# Fitting an antibody to a DUF3127 domain-containing protein

A surface rich in polar groups poses a chemical problem: a binder must displace water and repay that cost with well-placed contacts. The site on this DUF3127 domain-containing protein from Bacteroidota mixed acidic and basic side chains with exposed backbone and a few small hydrophobic groups.

Target sequence: MALEIEGILQQVLPEVNGTSKTGNPWVKQDFVIETTEDQYPKKVNFSLWGDKVADFKQYTTGDKIKVSFNLESREYNGRWYTEARAWKVELVDNNGFVGGAGNQSSDIPSIPASPLLPSDNGTDDLPF

Starting antibody Fv: VH: QVQLVQSGAEVKKPGSSVKVSCKASGGSITSRIFHWVRQAPGQGLEYLGYIYLYIDSTNYNEKFKGRVTITADKSTSTAYMELSSLRSEDTAVYYCARDGDYDSLDRLAYWGQGTMVTVSS VL: DVVMTQSPLSLPVTLGQPASISCRSSQSLVDDFGKQLLYWFQQRPGQSPRRLIYKASNRSSGVPDRFSGSGSGTDFTLKISRVEAEDVGVYYCMQSLQQPYTFGQGTKLEIK

Modelled complex:
């Protein structure tokens, strides 16, 4: 049921927030990890929604984290767009004390354009 | 363990204001949505609105038309509801409630003990 | 506002017997992801409300498994498989699809 992957937190993208048409608040924040146990490390983007965004502030770039997520896709104009929605993030490897003491600025403005996905709707793990 | 402890009962005159507090422990005041709900004696529950301090979002039930103000103070972990221009029909127990931690739609999982507000002349 | 209608409003039940409470909404409570934004609360005499069920069928922590929620769209049911003395109180449904959140009128459960 739950999918999990480990990696080094590389980038934390800007928060986006708002109020849905029905009056409920929402907040979203994407982040990117680089995988650590592959021969060819890969970058993976995740979305956090709602209360989990506030909880995420305890992590900083450089932290080794384990991400638990769900995949969900939506169709728009004959194309499918897949989102990896994180519902749990944990700090990994207390032996190395990869704690959140590092302050890393994300100065690289490389945010892919999001297609027309609805953002005012909740899931099991998000407040909309 | 999350606990919501509200201020004590109040007796008010019509036309005045009341401010009820809700102190949260065992969780952050900023990271979860806090709601206010009231219950007139012998009646059902009526929703007043919410505050989500993390994004500075509030919403008030339009039936109260600017008489309700919901705020929060991060330094004291306390949410507040102020109701102005009090009327006799505002006599009610006022509850605060907080969303839960397990699910994004885990609405109104924790409740305070209630604050009786009596409006009489 | 979404109107929430409960039935019955008064529910006398014999100890050990099942009880069933209906809640109907004036519009569908299904969100864009298929979640049912319906909640059940119990208020024992002299106490604050306590949430029993969220998202129509999920039992809150510490709620006995004799309580169950079901339904979809506009029609929802709270069931108690075997009523106990401690179940006396008023039960409310609530929707969270649209602000303001709205409650049903309440169903008073009594032991007869």
């Amino acid at each position: 049921m739950a999918l999990e992957i480990e990696g080094i937190l590389q980038q934390v993208l800007p928060e986006v927030n708002g109020t849905s048409k029905t009056g409920n608040p929402w907040v979203k924040q994407d982040f990117v990890i680089e995988t650590t146990e592959d021969q060819y490390p890969k970058k993976v983007n995740f979305s956090l929604w709602g209360d989990k965004v506030a909880d995420f502030k305890q992590y900083t770039t450089g932290d080794k984290i384990k991400v638990s997520f769900n995949l969900e896709s939506r169709e728009y104009n004959g194309r499918w767009y897949t989102e990896a929605r994180a519902w749990k993030v944990e700090l990994v490897d207390n032996n190395g004390f990869v704690g959140g003491a590092g302050n890393q600025s994300s100065d690289i403005p490389s945010i892919p354009a999001s297609p027309l996905l609805p953002s005012d709707n909740g899931t099991d793990d998000l407040p909309f | 363990q999350v606990q919501l402890v509200q201020s004590g009962a109040e007796v008010k005159k019509p036309g005045s204001s009341v401010k009820v507090s809700c102190k949260a422990s065992g969780g952050s005041i900023t990271s979860r949505i806090f709601h206010w709900v009231r219950q007139a004696p012998g009646q059902g529950l009526e929703y007043l609105g919410y505050i989500y301090l993390y994004i500075d979002s509030t919403n008030y039930n339009e039936k109260f038309k600017g008489r309700v103000t919901i705020t929060a103070d991060k330094s004291t972990s306390t949410a507040y509801m102020e109701l102005s221009s009090l009327r006799s029909e505002d006599t009610a127990v006022y509850y605060c409630a907080r969303d839960g931690d397990y699910d994004s739609l885990d609405r109104l999982a924790y409740w305070g003990q209630g604050t009786m507000v009596t409006v009489s002349s | 506002d979404v109107v929430m209608t409960q039935s019955p409003l008064s529910l006398p039940v014999t100890l050990g017997q099942p009880a069933s409470i209906s809640c109907r909404s004036s519009q569908s409570l299904v969100d864009d992801f298929g979640k049912q934004l319906l909640y059940w609360f119990q208020q024992r005499p002299g106490q604050s409300p306590r949430r029993l069920i969220y998202k129509a069928s999920n039992r809150s922590s510490g709620v006995p498994d004799r309580f169950s929620g079901s339904g979809s769209g506009t029609d929802f049911t709270l069931k108690i498989s075997r009523v106990e003395a401690e179940d006396v109180g008023v039960y409310y449904c609530m929707q969270s699809l649209q602000q303001p959140y709205t409650f049903g009128q309440g169903t008073k459960l009594e032991i007869k």

All structures and outcomes here were computed, not measured. Numbering is sequential along each chain and follows no antibody scheme.

At the start, heavy Tyr54 hydrogen-bonded to target Glu15 and lay against a helix, while heavy Arg32 formed salt bridges with target Asp51 and Asp55. Light Phe33 rested on target Glu72, Arg74 and Arg85, and the third light-chain binding loop, CDR-L3, hydrogen-bonded to target Thr22 and Asn24.

## The aromatic residues of CDR-H2 and CDR-L1

Heavy Y54F with heavy S104R did essentially nothing to predicted binding. Phenylalanine, lacking a hydroxyl, lost the hydrogen bond to target Glu15 but kept the ring contacts and added target Val27. Heavy Arg104 reached the backbone of target Asp120 and Asn121, where serine had made no lasting contact. Either both changes mattered little or they offset each other, and neither was kept.

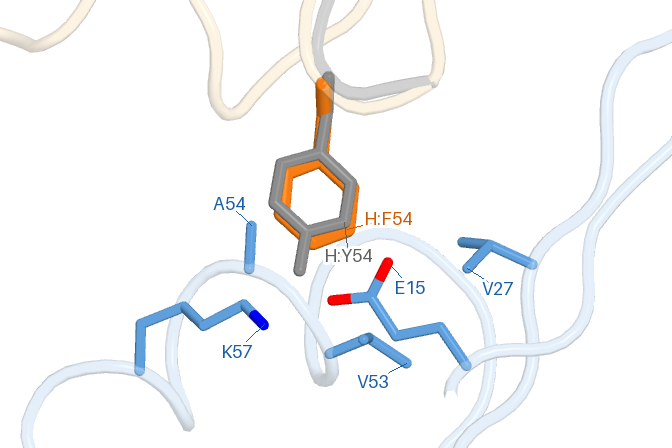
Heavy Y54F, with the old side chain gray, the new one orange, and target Glu15, Val27, Val53, Ala54 and Lys57 blue. Throughout, dashed lines are the polar contacts of just the one model drawn; the text counts only contacts that most of the models share.

No effect on affinity was expected from heavy S104Y with light F33Y. In a shifted pose, light Tyr33 hydrogen-bonded to target Arg74 and Arg85 but left Glu72, and heavy Tyr104 met target Trp49. Heavy Asp101 also approached the like-charged target Asp51, perhaps cancelling any gain. The starting design remained the best so far.

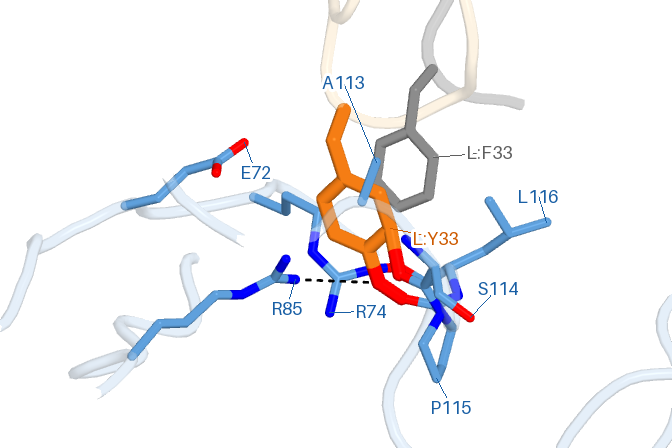
Light F33Y beside target Glu72, Arg74 and Arg85.

After heavy S31D and Y54N, the modelled affinity was far lower. No reliable pose emerged, so any explanation rested on the earlier structure. Asparagine removed the ring that had covered target Val53, Ala54 and Lys57, while aspartate would have brought negative charge near target Asp51 and Asp55. Either could have been costly.

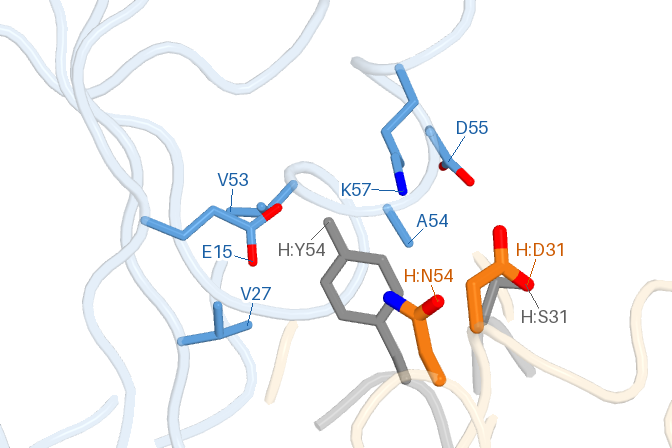
Heavy Y54N and S31D laid onto the earlier pose, near target Glu15, Ala54, Asp55 and Lys57.

With heavy N59R and light F33W, predicted engagement of the target intensified. The larger indole kept target Glu72 and Arg74, left Arg85, and added Ser73, Glu83 and Pro127. Heavy Arg59 settled against target Gly23, which asparagine had only grazed. As the pose moved, light Lys35 paired with target Glu72 and heavy Tyr102 made a backbone hydrogen bond to target Lys52, although heavy Tyr50 lost its bond to target Gly23. Both changes were carried forward.

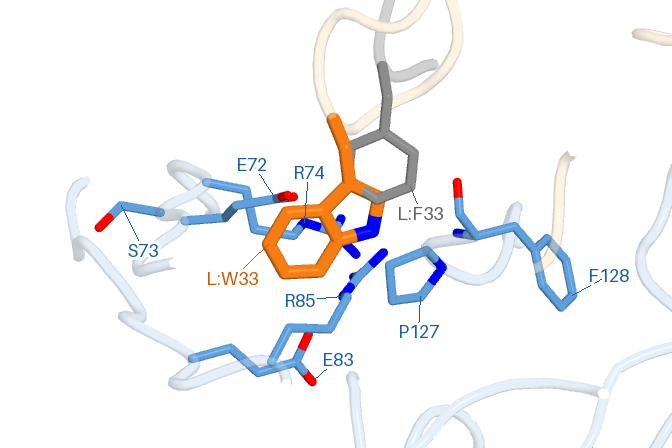
Light F33W among target Glu72, Ser73, Arg74, Glu83, Arg85 and Pro127.

Light W33Y alone reduced computed binding relative to the best design so far. The pose shifted, and tyrosine touched only target Arg74 and Arg85. Tryptophan was retained, its advantage probably coming from a broader ring that could span the long side chains of these strands.

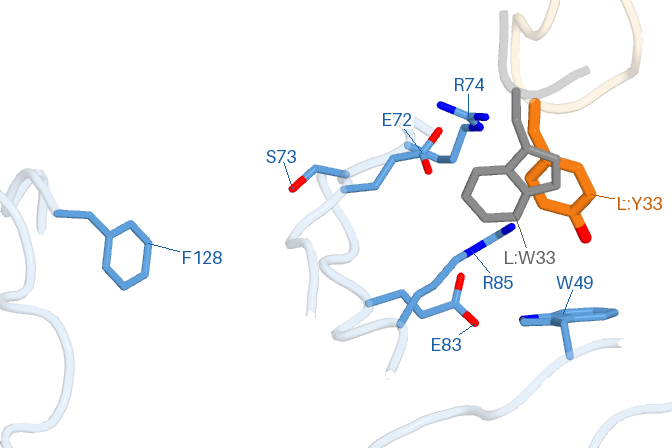
Light W33Y beside target Glu72, Ser73, Arg74, Glu83 and Arg85.

## Around the heavy-chain loops

The predicted effect of heavy Y54H with heavy R59L on affinity was detrimental. Histidine preserved the hydrogen bond to target Glu15 but packed only against Ala54, suggesting that this bond could not substitute for broad ring contact. Leucine still met target Gly23. However, light Trp33 also lost target Glu83 as the pose moved, so the cause was uncertain.

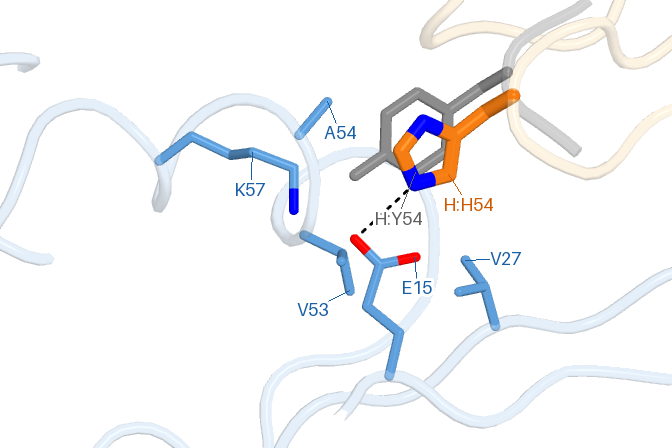
Heavy Y54H near target Glu15, Val53, Ala54 and Lys57.

After heavy R59G and Y102S, the computed affinity was higher. Glycine gave up the contact with target Gly23, and serine only brushed target Lys52, where tyrosine had made a backbone hydrogen bond. These losses did not explain the gain, although smaller side chains may have permitted the accompanying shift in pose. Both changes were kept.

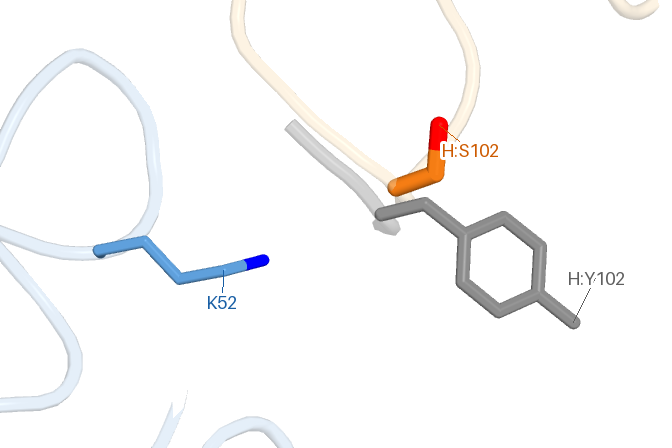
Heavy Y102S beside target Lys52.

With heavy I55Y and light Q99T, modelled engagement waned sharply, and the antibody could not be placed with confidence. Heavy Ile55 had fitted against target Asn17 and Val27, where tyrosine may have been too bulky. Light Gln99 had shared a main-chain hydrogen bond with target Thr22, which a beta-branched threonine might have distorted.

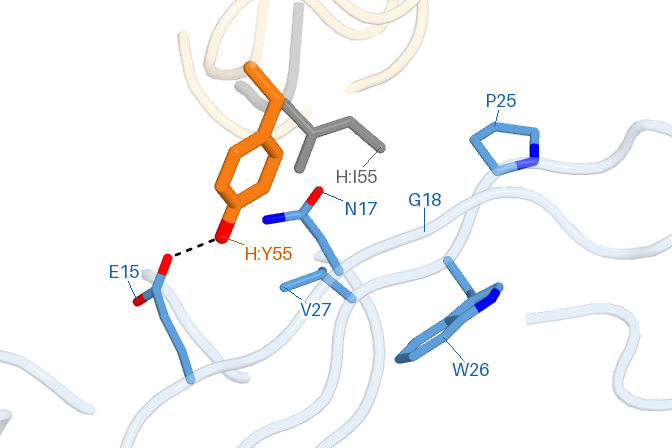
Heavy I55Y near target Asn17, Pro25 and Val27.

Heavy R32K improved predicted binding and was carried forward. Lysine, like arginine just before it, lay against target Asp51 and formed a salt bridge with it. The pose shifted, and heavy Ile33 left target Pro25. Lysine's more compact charged group may have suited this single carboxylate, but the contacts showed no clear reason.

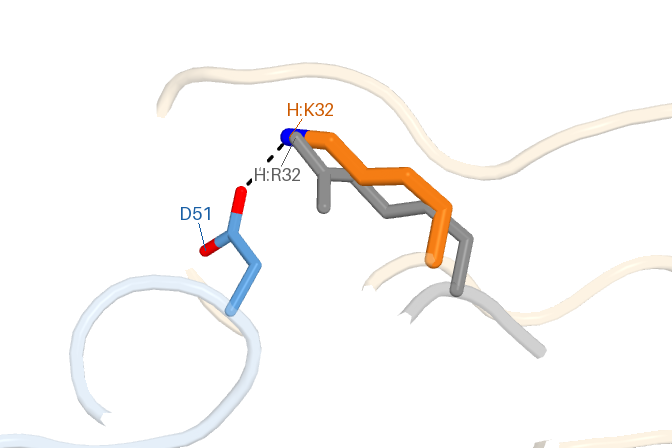
Heavy R32K beside target Asp51.

The expected effect of heavy Y54V with light K35R on affinity was strongly detrimental. Heavy Tyr54 had by now hydrogen-bonded to both target Glu15 and Lys57, whereas valine lost those bonds and the helix contacts, scarcely reaching target Val27. Light Arg35 gave up the salt bridge to target Glu72 and approached the positive Arg85, though it gained target Pro127 and Phe128. Heavy Asp101 also lost a backbone hydrogen bond to target Lys52.

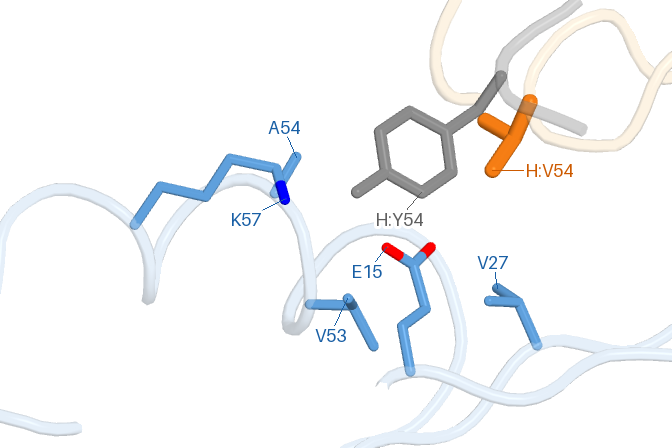
Heavy Y54V among target Glu15, Val27, Val53, Ala54 and Lys57.

## CDR-L1 and the charged strands

After heavy R107Y and light W33Y, the predicted affinity was lower. Light Tyr33 kept target Glu72, Ser73 and Arg74 but lost Glu83 and Asp120. Heavy Tyr107 made no lasting contact, where arginine had skimmed target Asn24 and Asn121. The result agreed with the earlier single change from tryptophan to tyrosine.

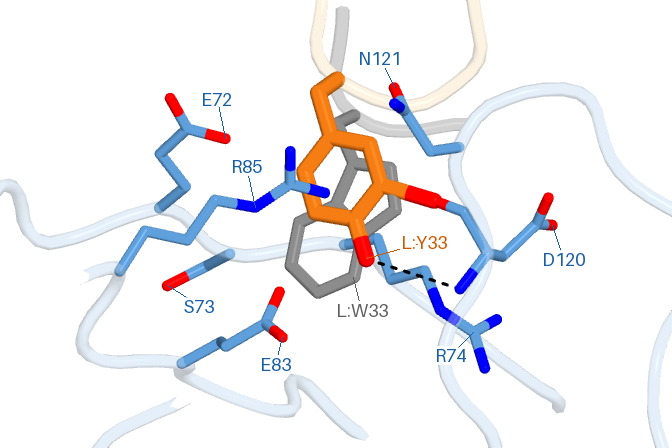
Light W33Y near target Glu72, Arg74, Glu83 and Asp120.

With light D32G and Y101S, computed engagement fell steeply. Glycine removed the salt bridge to target Arg74, and serine lost tyrosine's hydrogen bond to target Asn24. Any relief from removing a negative charge near target Asp124 apparently failed to repay those losses.

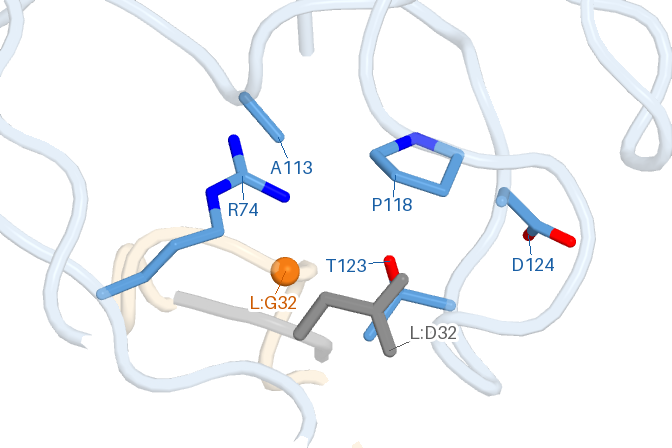
Light D32G beside target Arg74 and Asp124.

Heavy Y54E with light W33D greatly reduced modelled binding. Heavy Glu54 formed a salt bridge with target Lys57 but lay near Glu15. Similarly, light Asp33 paired with target Arg74 and Arg85 but lay near Glu72. On these mixed-charge patches, each carboxylate probably met repulsion along with attraction, while the aromatic packing was lost.

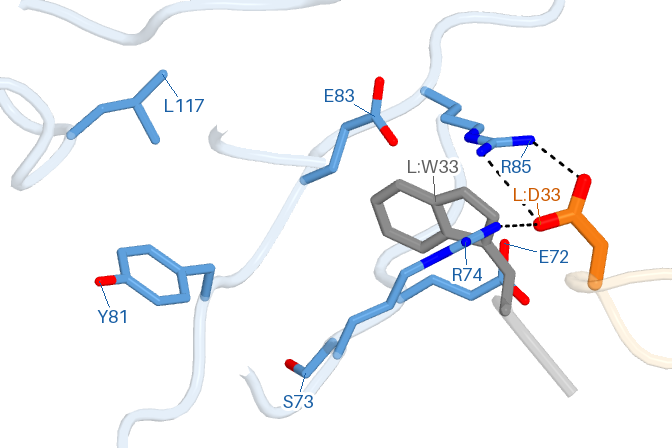
Light W33D among target Glu72, Arg74, Glu83 and Arg85.

The effect of heavy L105N with light W33F on predicted affinity was unfavorable. Asparagine lost leucine's contact with target Asn121, and phenylalanine reached only target Glu72 and Leu117. In the shifted pose, light Asp32 also lost its salt bridge to target Arg74, so the disturbance extended to an unchanged neighbor.

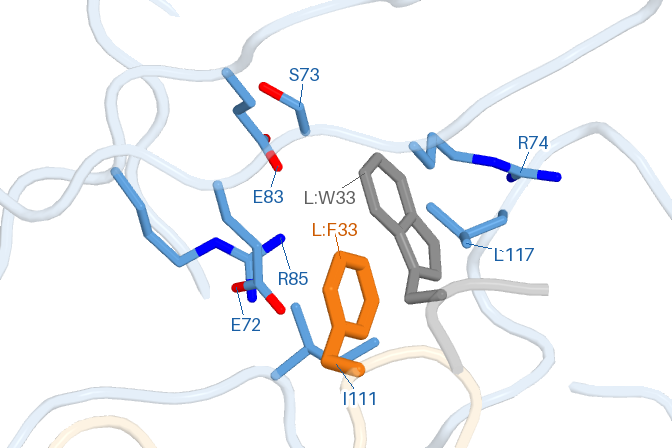
Light W33F near target Glu72, Arg74, Glu83 and Leu117.

After light D32Y and S96N, the expected affinity was lower. Tyrosine lay against target Arg74 but could not replace the salt bridge. Light Asn96 kept the backbone hydrogen bond to target Asn24, making the lost charge pair the likelier cause, though the changes were not separated.

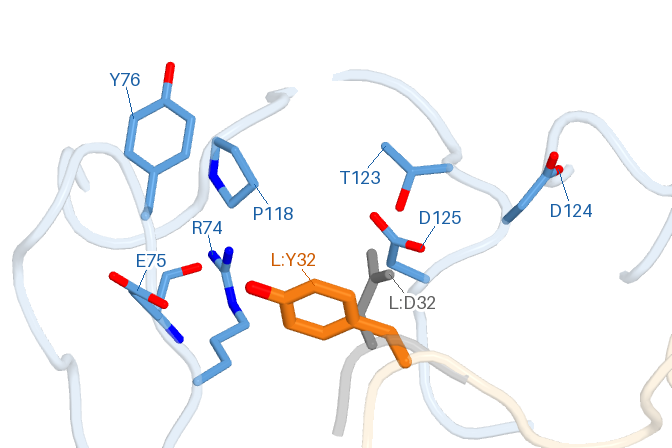
Light D32Y beside target Arg74, Tyr76 and Asp124.

## The interface as a whole

The best design overall carried heavy R32K, N59G and Y102S with light F33W, and was predicted to bind far better than the start.

Final sequence: VH: QVQLVQSGAEVKKPGSSVKVSCKASGGSITSKIFHWVRQAPGQGLEYLGYIYLYIDSTGYNEKFKGRVTITADKSTSTAYMELSSLRSEDTAVYYCARDGDSDSLDRLAYWGQGTMVTVSS VL: DVVMTQSPLSLPVTLGQPASISCRSSQSLVDDWGKQLLYWFQQRPGQSPRRLIYKASNRSSGVPDRFSGSGSGTDFTLKISRVEAEDVGVYYCMQSLQQPYTFGQGTKLEIK

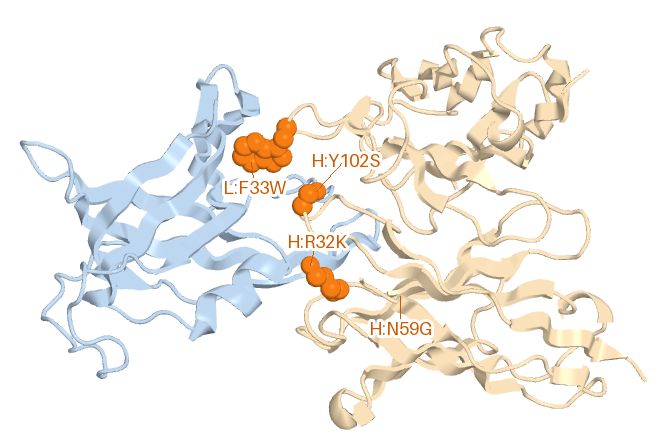
The final complex, with the target pale blue, the antibody pale orange, and side chains that differ from the start as orange spheres.

The predictions favored two aromatic anchors: tryptophan at light 33, across target Glu72, Ser73, Arg74 and Glu83, and tyrosine, or possibly phenylalanine, at heavy 54 against target Glu15 and the helix. Around them, they favored heavy Lys32 facing target Asp51, light Asp32 facing target Arg74, and light Lys35 facing target Glu72. Only the preferences for light Trp33 over tyrosine and heavy Lys32 over arginine came from single changes.

Paired changes also supported small residues at heavy 59 and 102, aliphatic ones at heavy 55 and 105, and intact CDR-L3 hydrogen bonds to target Thr22 and Asn24. The predictions argued against shrinking either anchor, breaking the flanking salt bridges, or trading a ring for an acid where the target presented both charges.